# Reshaping a minibinder for ribonuclease VapC

The target, bacterial ribonuclease VapC: MICLDTNVLIEILKNNRETLNKLQQLNVGFAISSISAMELLYGARDKKELIKLQAFLEKFKLIHLDQTSSERSLELIAGFAKSHALDIPDALIAATCLEHALPLFTYNLKDFRFIPGLVII

The starting design, a 94-residue minibinder: SKESRRLKKGIKELRKRKKAVEGEDLSEEEYDELEDEAWDILLDAFFGGDDDDDDDDGNHYIEDPEDFFLWIRVFQLFMLVERLLRRKRRALRQ

A model of the two together, with the target as the first chain:
Amino acid sequence: MICLDTNVLIEILKNNRETLNKLQQLNVGFAISSISAMELLYGARDKKELIKLQAFLEKFKLIHLDQTSSERSLELIAGFAKSHALDIPDALIAATCLEHALPLFTYNLKDFRFIPGLVII
Amino acid sequence: SKESRRLKKGIKELRKRKKAVEGEDLSEEEYDELEDEAWDILLDAFFGGDDDDDDDDGNHYIEDPEDFFLWIRVFQLFMLVERLLRRKRRALRQ
């Protein structure tokens, strides 16, 4: 099981063949954080697009934000927001991955590589 | 698998509608019917036409990587049919 960040979901929606081939070669299931799901849904331009995005997202394993992930994200923000410009969405995604022992697949390696214990693919 | 066959059926049915939209010009009503059919195909692939006989854990994600990419293919074909329908309707109304 591998967690996908928001930008990877966007590339899947765009039918990016390089992204799809990379993910298919991993031969694993995919999870998403509730933060990435909310970011996609918030970007919907109308209710028809919202319904399509809900159907698209339903087939990923949704990892809900819970108390342990929330507490971990506070620690990450306190530790890295000023030193590494870690923002709130990235902290919540990283905390979700850490608390569920999931590797993260991302194109934004610089935004995550400094986080201790986070496995990045 | 049962899931795999359902998703492959969805792909086949969406390809038929794509071909129908790409063909000769149709009436507004015929395009509306094709759109309704495309939505029905998407929803059948999404929910499954069969009741899941043992397993209602509230979890609708796809664990099997092959089935997951079949779903992605269904979804992308649906979006393509929707885009073609918008283009055809626009041309019809000019």

The site on VapC combined hydrophobic residues, including Ile12, Leu13, Leu23, Phe30, Phe56 and Phe60, with polar ones such as Asn15, Lys52, Glu58 and Lys59. The binder met it with its second helix, its third helix and the loop between them.

All structures and binding outcomes here were computed rather than measured. Each round was compared with the working design, the best up to that point, and its substitutions were kept only if they improved on it.

## Round 1: Phe46→Trp + Phe68→Trp + Glu82→Trp

Phe46→Trp + Phe68→Trp + Glu82→Trp made a far worse binder, by prediction. Binder Phe46 had rested against target Ala55, Glu58 and Lys59, binder Phe68 had met target Phe30 and Phe60, and binder Glu82 had formed a salt bridge with target Lys52. The bulky tryptophans may not have fitted, but the variant could not be placed reliably, leaving the cause open.

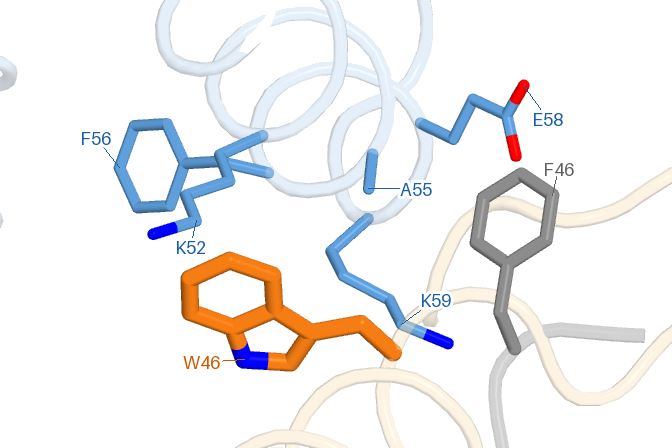
Phe46→Trp, with the old side chain in gray, the new one in orange, and target Lys52, Ala55, Phe56, Glu58 and Lys59 in blue. These views use one predicted model apiece and draw its polar contacts as dashes; only those that persist from model to model count as bonds in the text.

## Round 2: Tyr61→Glu + Glu63→Arg + Phe68→Lys

What Tyr61→Glu + Glu63→Arg + Phe68→Lys produced was much weaker predicted binding. In the binder's loop, Tyr61 had lain along target Lys59, Phe60 and Lys61, while binder Glu63 only grazed target Gly29. No dependable complex emerged, plausibly because charged side chains, which are costly to bury, replaced two aromatic rings.

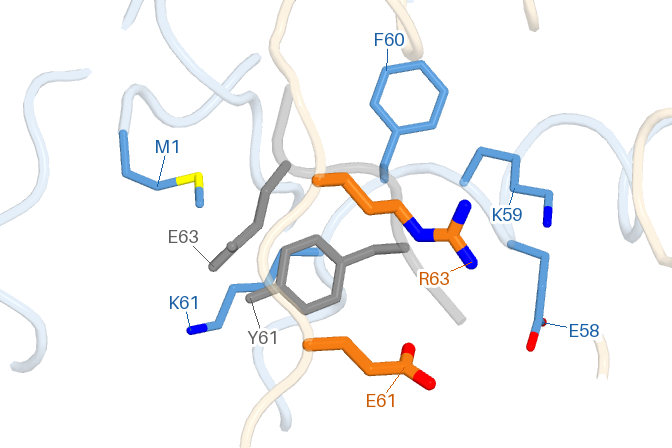
Tyr61→Glu + Glu63→Arg, overlaid on the earlier design's pose, near target Met1 and Glu58 through Lys61.

## Round 3: Trp39→Phe

When Trp39→Phe was introduced, modelled binding weakened. On the binder's second helix, the tryptophan had leaned on target Ile51 and Lys52, whereas phenylalanine only brushed Ile51. The smaller ring apparently lacked the reach.

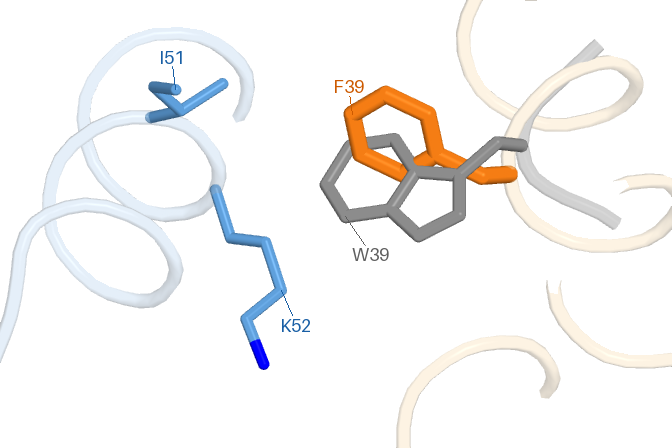
Trp39→Phe beside target Ile51 and Lys52.

## Round 4: Tyr61→Pro

Following Tyr61→Pro, the binder was expected to hold the target less tightly. Proline kept contact with target Phe60 and Lys61 but lost Lys59. New hydrogen bonds from binder Asn59 and His60 to this stretch of the target seemingly did not make up for the tyrosine.

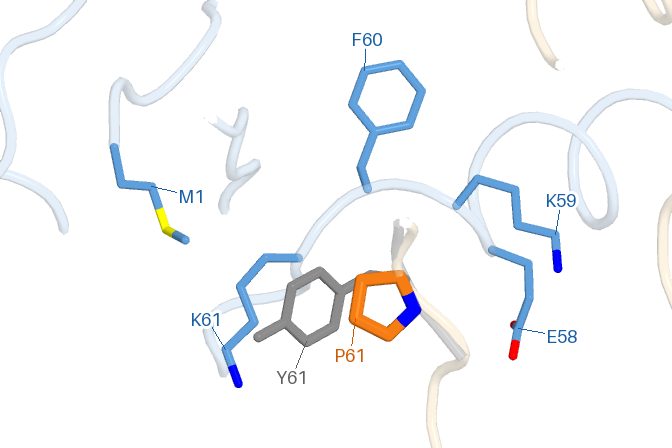
Tyr61→Pro with target Met1 and Glu58 through Lys61.

## Round 5: Tyr61→Met + Phe75→Leu + Glu82→Gly

Introduced together, Tyr61→Met + Phe75→Leu + Glu82→Gly severely compromised predicted affinity. The binder gave up its loop tyrosine, its salt-bridging glutamate, and a phenylalanine nestled among target Leu13, Lys52 and Phe56. Glycine also tends to destabilize helices. With no trustworthy bound structure, these effects could not be separated.

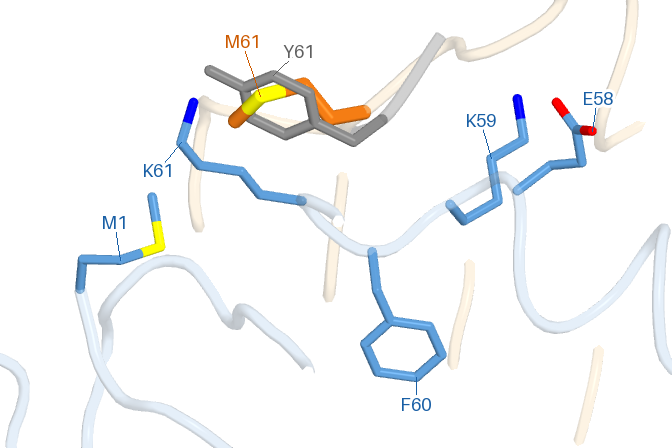
Tyr61→Met near target Met1 and Glu58 through Lys61.

## Round 6: Glu35→Asp + Phe69→Arg + Glu82→Lys

The prediction for Glu35→Asp + Phe69→Arg + Glu82→Lys was a far worse binder, with no convincing placement on the target. Binder Glu35 had scarcely reached target Lys48, but binder Phe69 had covered target Leu23, Gln24 and Phe30. Arginine probably suited that largely oily patch poorly, and the new lysine may have repelled target Lys52.

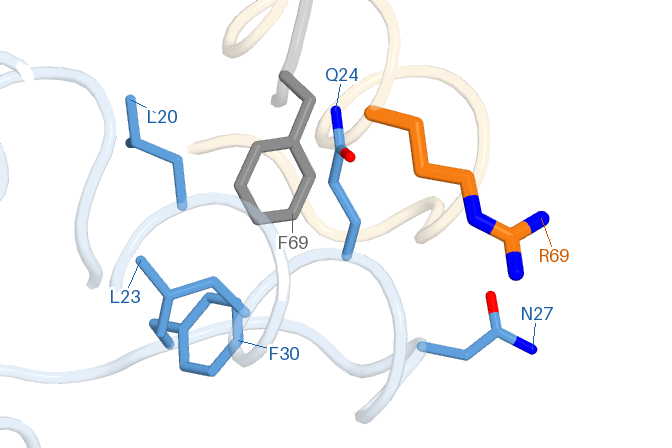
Phe69→Arg with target Leu20, Leu23, Gln24, Asn27 and Phe30.

## Round 7: Gln76→His

Gln76→His produced tighter computed binding and became the working design. Like the glutamine, this third-helix histidine hydrogen-bonded to the backbone of target Ile12 and to target Asn15, which it also lay against. Binder Ile72 actually lost its contact with target Ile12, so the contacts did not explain the gain.

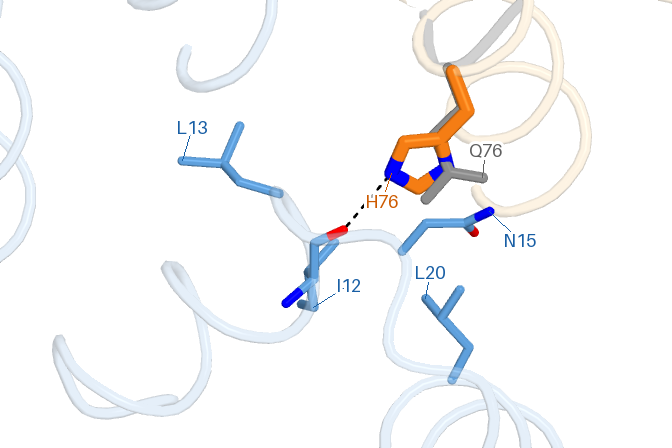
Gln76→His beside target Ile12, Leu13, Asn15 and Leu20.

## Round 8: Phe69→Val

With Phe69→Val in the binder, predicted binding weakened sharply. Valine reached target Gln24 but not Leu23 or Phe30, suggesting that it was too short to cover the hydrophobic patch. Farther away, binder His60 parted from target Glu58, and the salt bridge to target Lys52 broke.

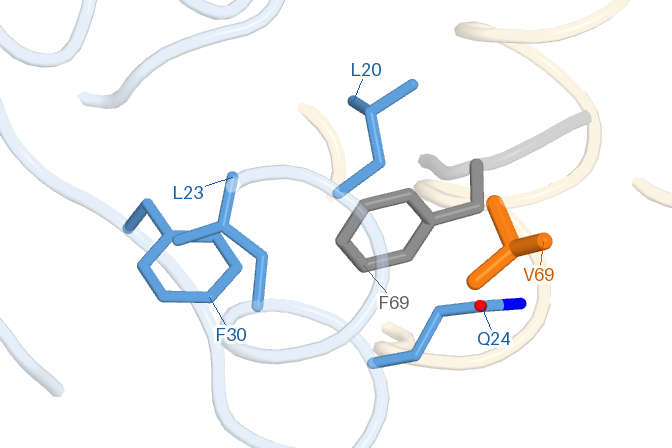
Phe69→Val with target Leu20, Leu23, Gln24 and Phe30.

## Round 9: Trp71→Tyr

After Trp71→Tyr, the design was expected to bind about as tightly as before, so tryptophan stayed. Tyrosine retained contact with target Lys59 and gave up target Ala55, which binder Phe47 picked up. The binder's loop lost some contact with target Lys59, while binder Ile72 regained target Ile12. These shifts may have cancelled out.

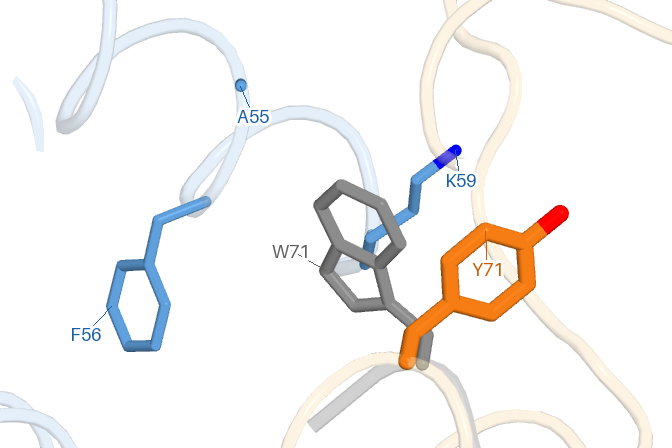
Trp71→Tyr near target Ala55, Phe56 and Lys59.

## Round 10: Glu35→Tyr

Placed in the second helix, Glu35→Tyr roughly conserved modelled affinity and was not kept. In the current working design, the glutamate formed a salt bridge with target Lys48, which tyrosine merely skimmed. That charge pair apparently contributed little.

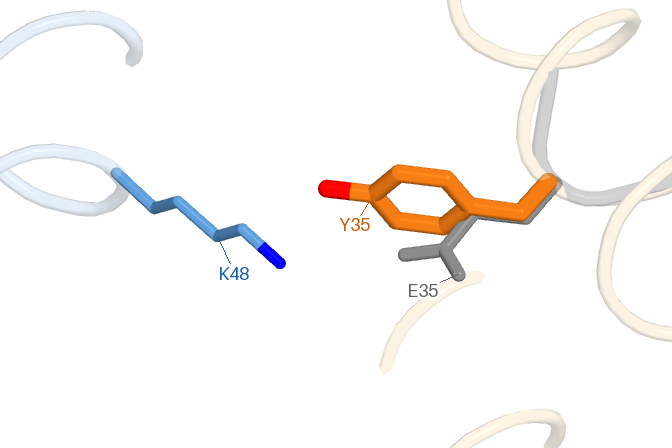
Glu35→Tyr beside target Lys48.

## Round 11: Phe68→His + Phe69→Met + Phe78→Tyr

Phe68→His + Phe69→Met + Phe78→Tyr came out as a worse binder in the prediction. Each new side chain kept its predecessor's partners, and methionine added target Leu20, though binder Trp39 lost target Lys52 and binder His60 lost target Glu58. Touching the same residues may not be enough: histidine, for instance, is a more polar neighbor for target Phe30 and Phe60.

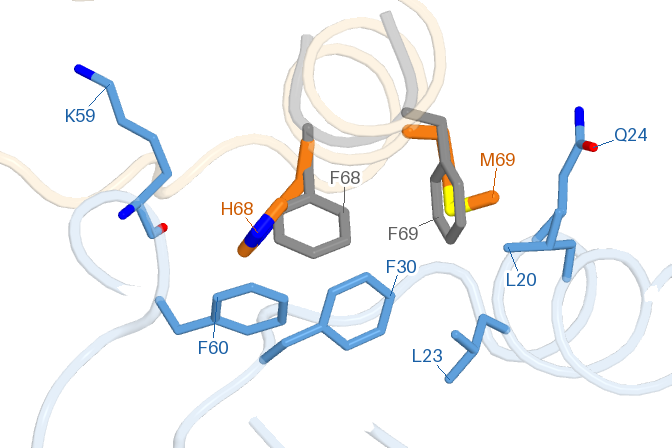
Phe68→His + Phe69→Met with target Leu20, Leu23, Gln24, Phe30, Lys59 and Phe60.

## Round 12: Ile62→Thr + Glu63→Lys + Phe75→Ala

What came of Ile62→Thr + Glu63→Lys + Phe75→Ala was far weaker computed binding. Binder Ile62 had paired backbone to backbone with target Lys59, which threonine hardly met. Alanine left target Leu13, Lys52 and Phe56 behind, and the new lysine found no lasting partner. Losses in both loop and helix probably outweighed fresh contacts with target Met1 and Lys61.

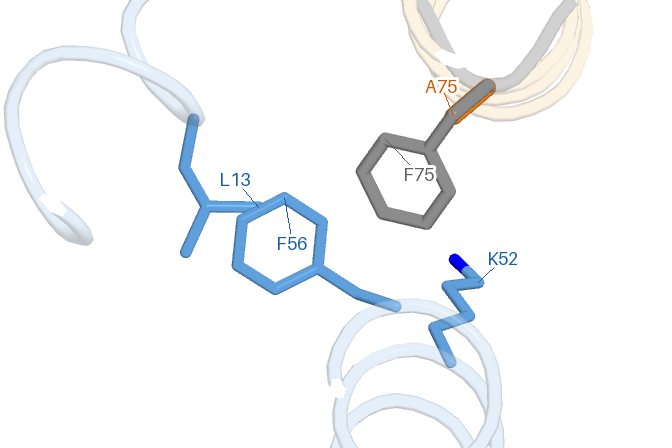
Phe75→Ala with target Leu13, Lys52 and Phe56.

## Round 13: Tyr61→Asp + Glu63→Gln + Phe78→Met

Once Tyr61→Asp + Glu63→Gln + Phe78→Met went in, predicted binding fell steeply. Aspartate made a backbone hydrogen bond with target Glu58 and still touched target Phe60 and Lys61, but not Lys59. Glutamine only grazed target Met1, and methionine dropped the phenylalanine's contact with target Lys52. Aromatic rings can lie along the hydrocarbon part of a lysine, and losing that may have mattered.

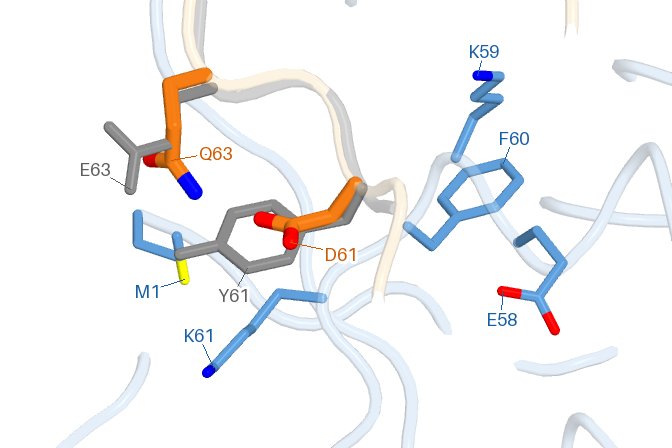
Tyr61→Asp + Glu63→Gln near target Met1 and Glu58 through Lys61.

## Round 14: His60→Asn

Following His60→Asn, modelled binding was about as tight as in the working design, which kept its histidine. Asparagine still rested on target Glu58 but lacked the backbone hydrogen bond to target Lys59, so that bond seemed dispensable.

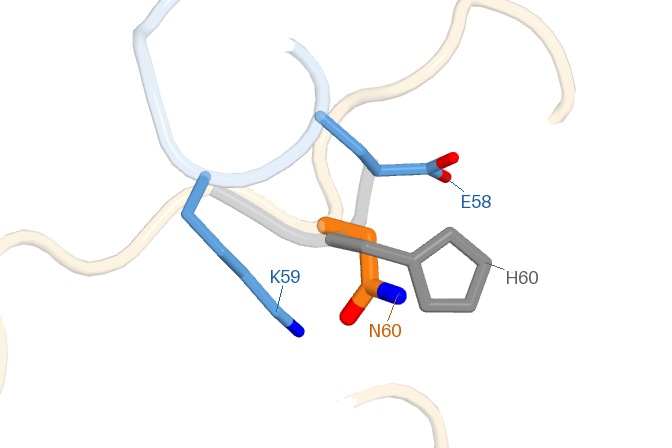
His60→Asn beside target Glu58 and Lys59.

## Round 15: Phe69→Tyr

Introduced alone, Phe69→Tyr greatly reduced predicted affinity. Tyrosine hydrogen-bonded to the backbone of target Leu23 and Gln24, but the nonpolar contacts with target Leu23 and Phe30 disappeared. The added hydroxyl probably kept the ring from settling on the patch.

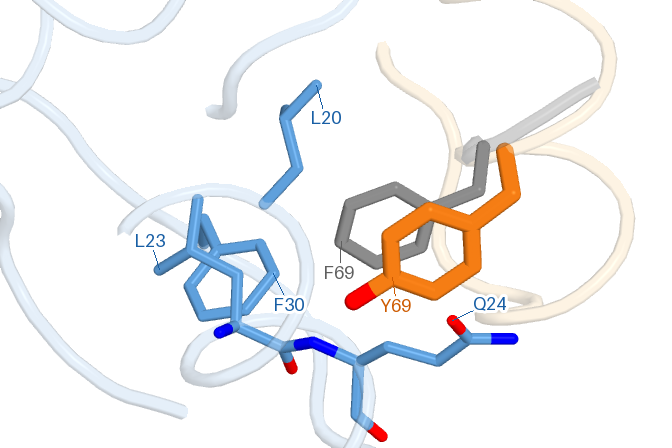
Phe69→Tyr with target Leu20, Leu23, Gln24 and Phe30.

## Round 16: Glu35→Met + His60→Tyr + Phe78→Gln

For Glu35→Met + His60→Tyr + Phe78→Gln, the computed verdict was a far worse binder. Methionine lost the bridge to target Lys48, tyrosine no longer leaned on target Glu58, and glutamine let go of target Lys52. Binder His76 also lost its hydrogen bond to target Asn15. Since binder positions 35 and 60 had tolerated other substitutions, Phe78→Gln was a reasonable suspect, though it was not tested alone.

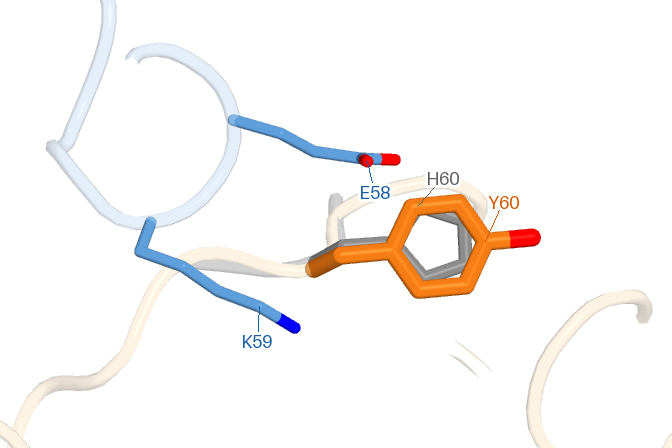
His60→Tyr beside target Glu58 and Lys59.

## Round 17: Glu35→Asp + Phe47→Leu + His76→Asn

Glu35→Asp + Phe47→Leu + His76→Asn yielded tighter predicted binding, and all three entered the working design. Asparagine preserved the hydrogen bonds to target Asn15 and the Ile12 backbone, while binder Ile72 regained its contact with target Ile12. Aspartate gave up the bridge to target Lys48, and binder position 47 had no consistent partner before or after. The compact asparagine may have allowed a closer fit, but no single substitution could be credited.

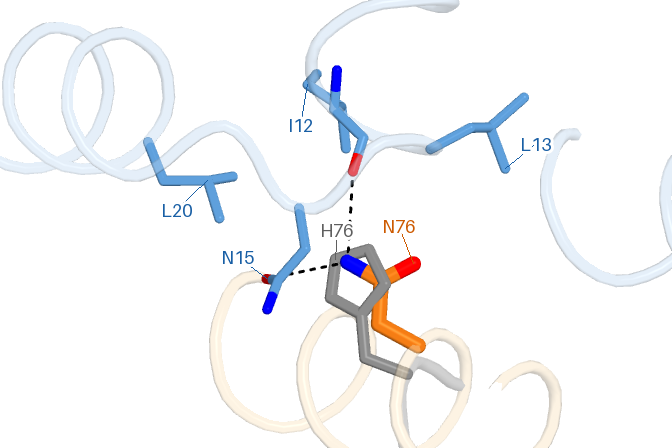
His76→Asn beside target Ile12, Leu13, Asn15 and Leu20.

## The final design

The best design overall came from round 17. It differed from the start by Glu35→Asp + Phe47→Leu + Gln76→Asn and was predicted to bind better, with a confidently modelled interface.

Its sequence: SKESRRLKKGIKELRKRKKAVEGEDLSEEEYDELDDEAWDILLDAFLGGDDDDDDDDGNHYIEDPEDFFLWIRVFNLFMLVERLLRRKRRALRQ

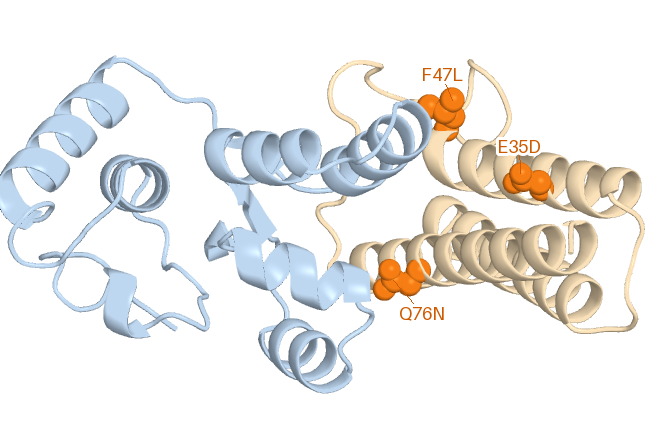
The final complex, with the target in pale blue, the binder in pale orange, and side chains that differ from the start as orange spheres.

## What VapC wants from a binder

The predictions favored large aromatic side chains across the interface. Single substitutions made the clearest case for binder Phe69 against target Leu23 and Phe30, where both a shorter side chain and an added hydroxyl were very costly. They also supported binder Trp39 against target Ile51 and Lys52, and binder Tyr61 along target Lys59 through Lys61. Binder Phe46, Ile62, Phe68, Phe75 and Phe78 looked worth keeping too, as did binder Glu82 opposite target Lys52, though that evidence came only from combined substitutions.

At binder position 76, the favored designs had a polar side chain, histidine or asparagine, hydrogen-bonding to target Asn15 and the Ile12 backbone. Binder positions 35, 60 and 71 allowed some variation. Elsewhere, the predictions argued against shrinking the aromatic anchors, replacing them with charges, or trading their hydrophobic contacts for extra hydrogen bonds.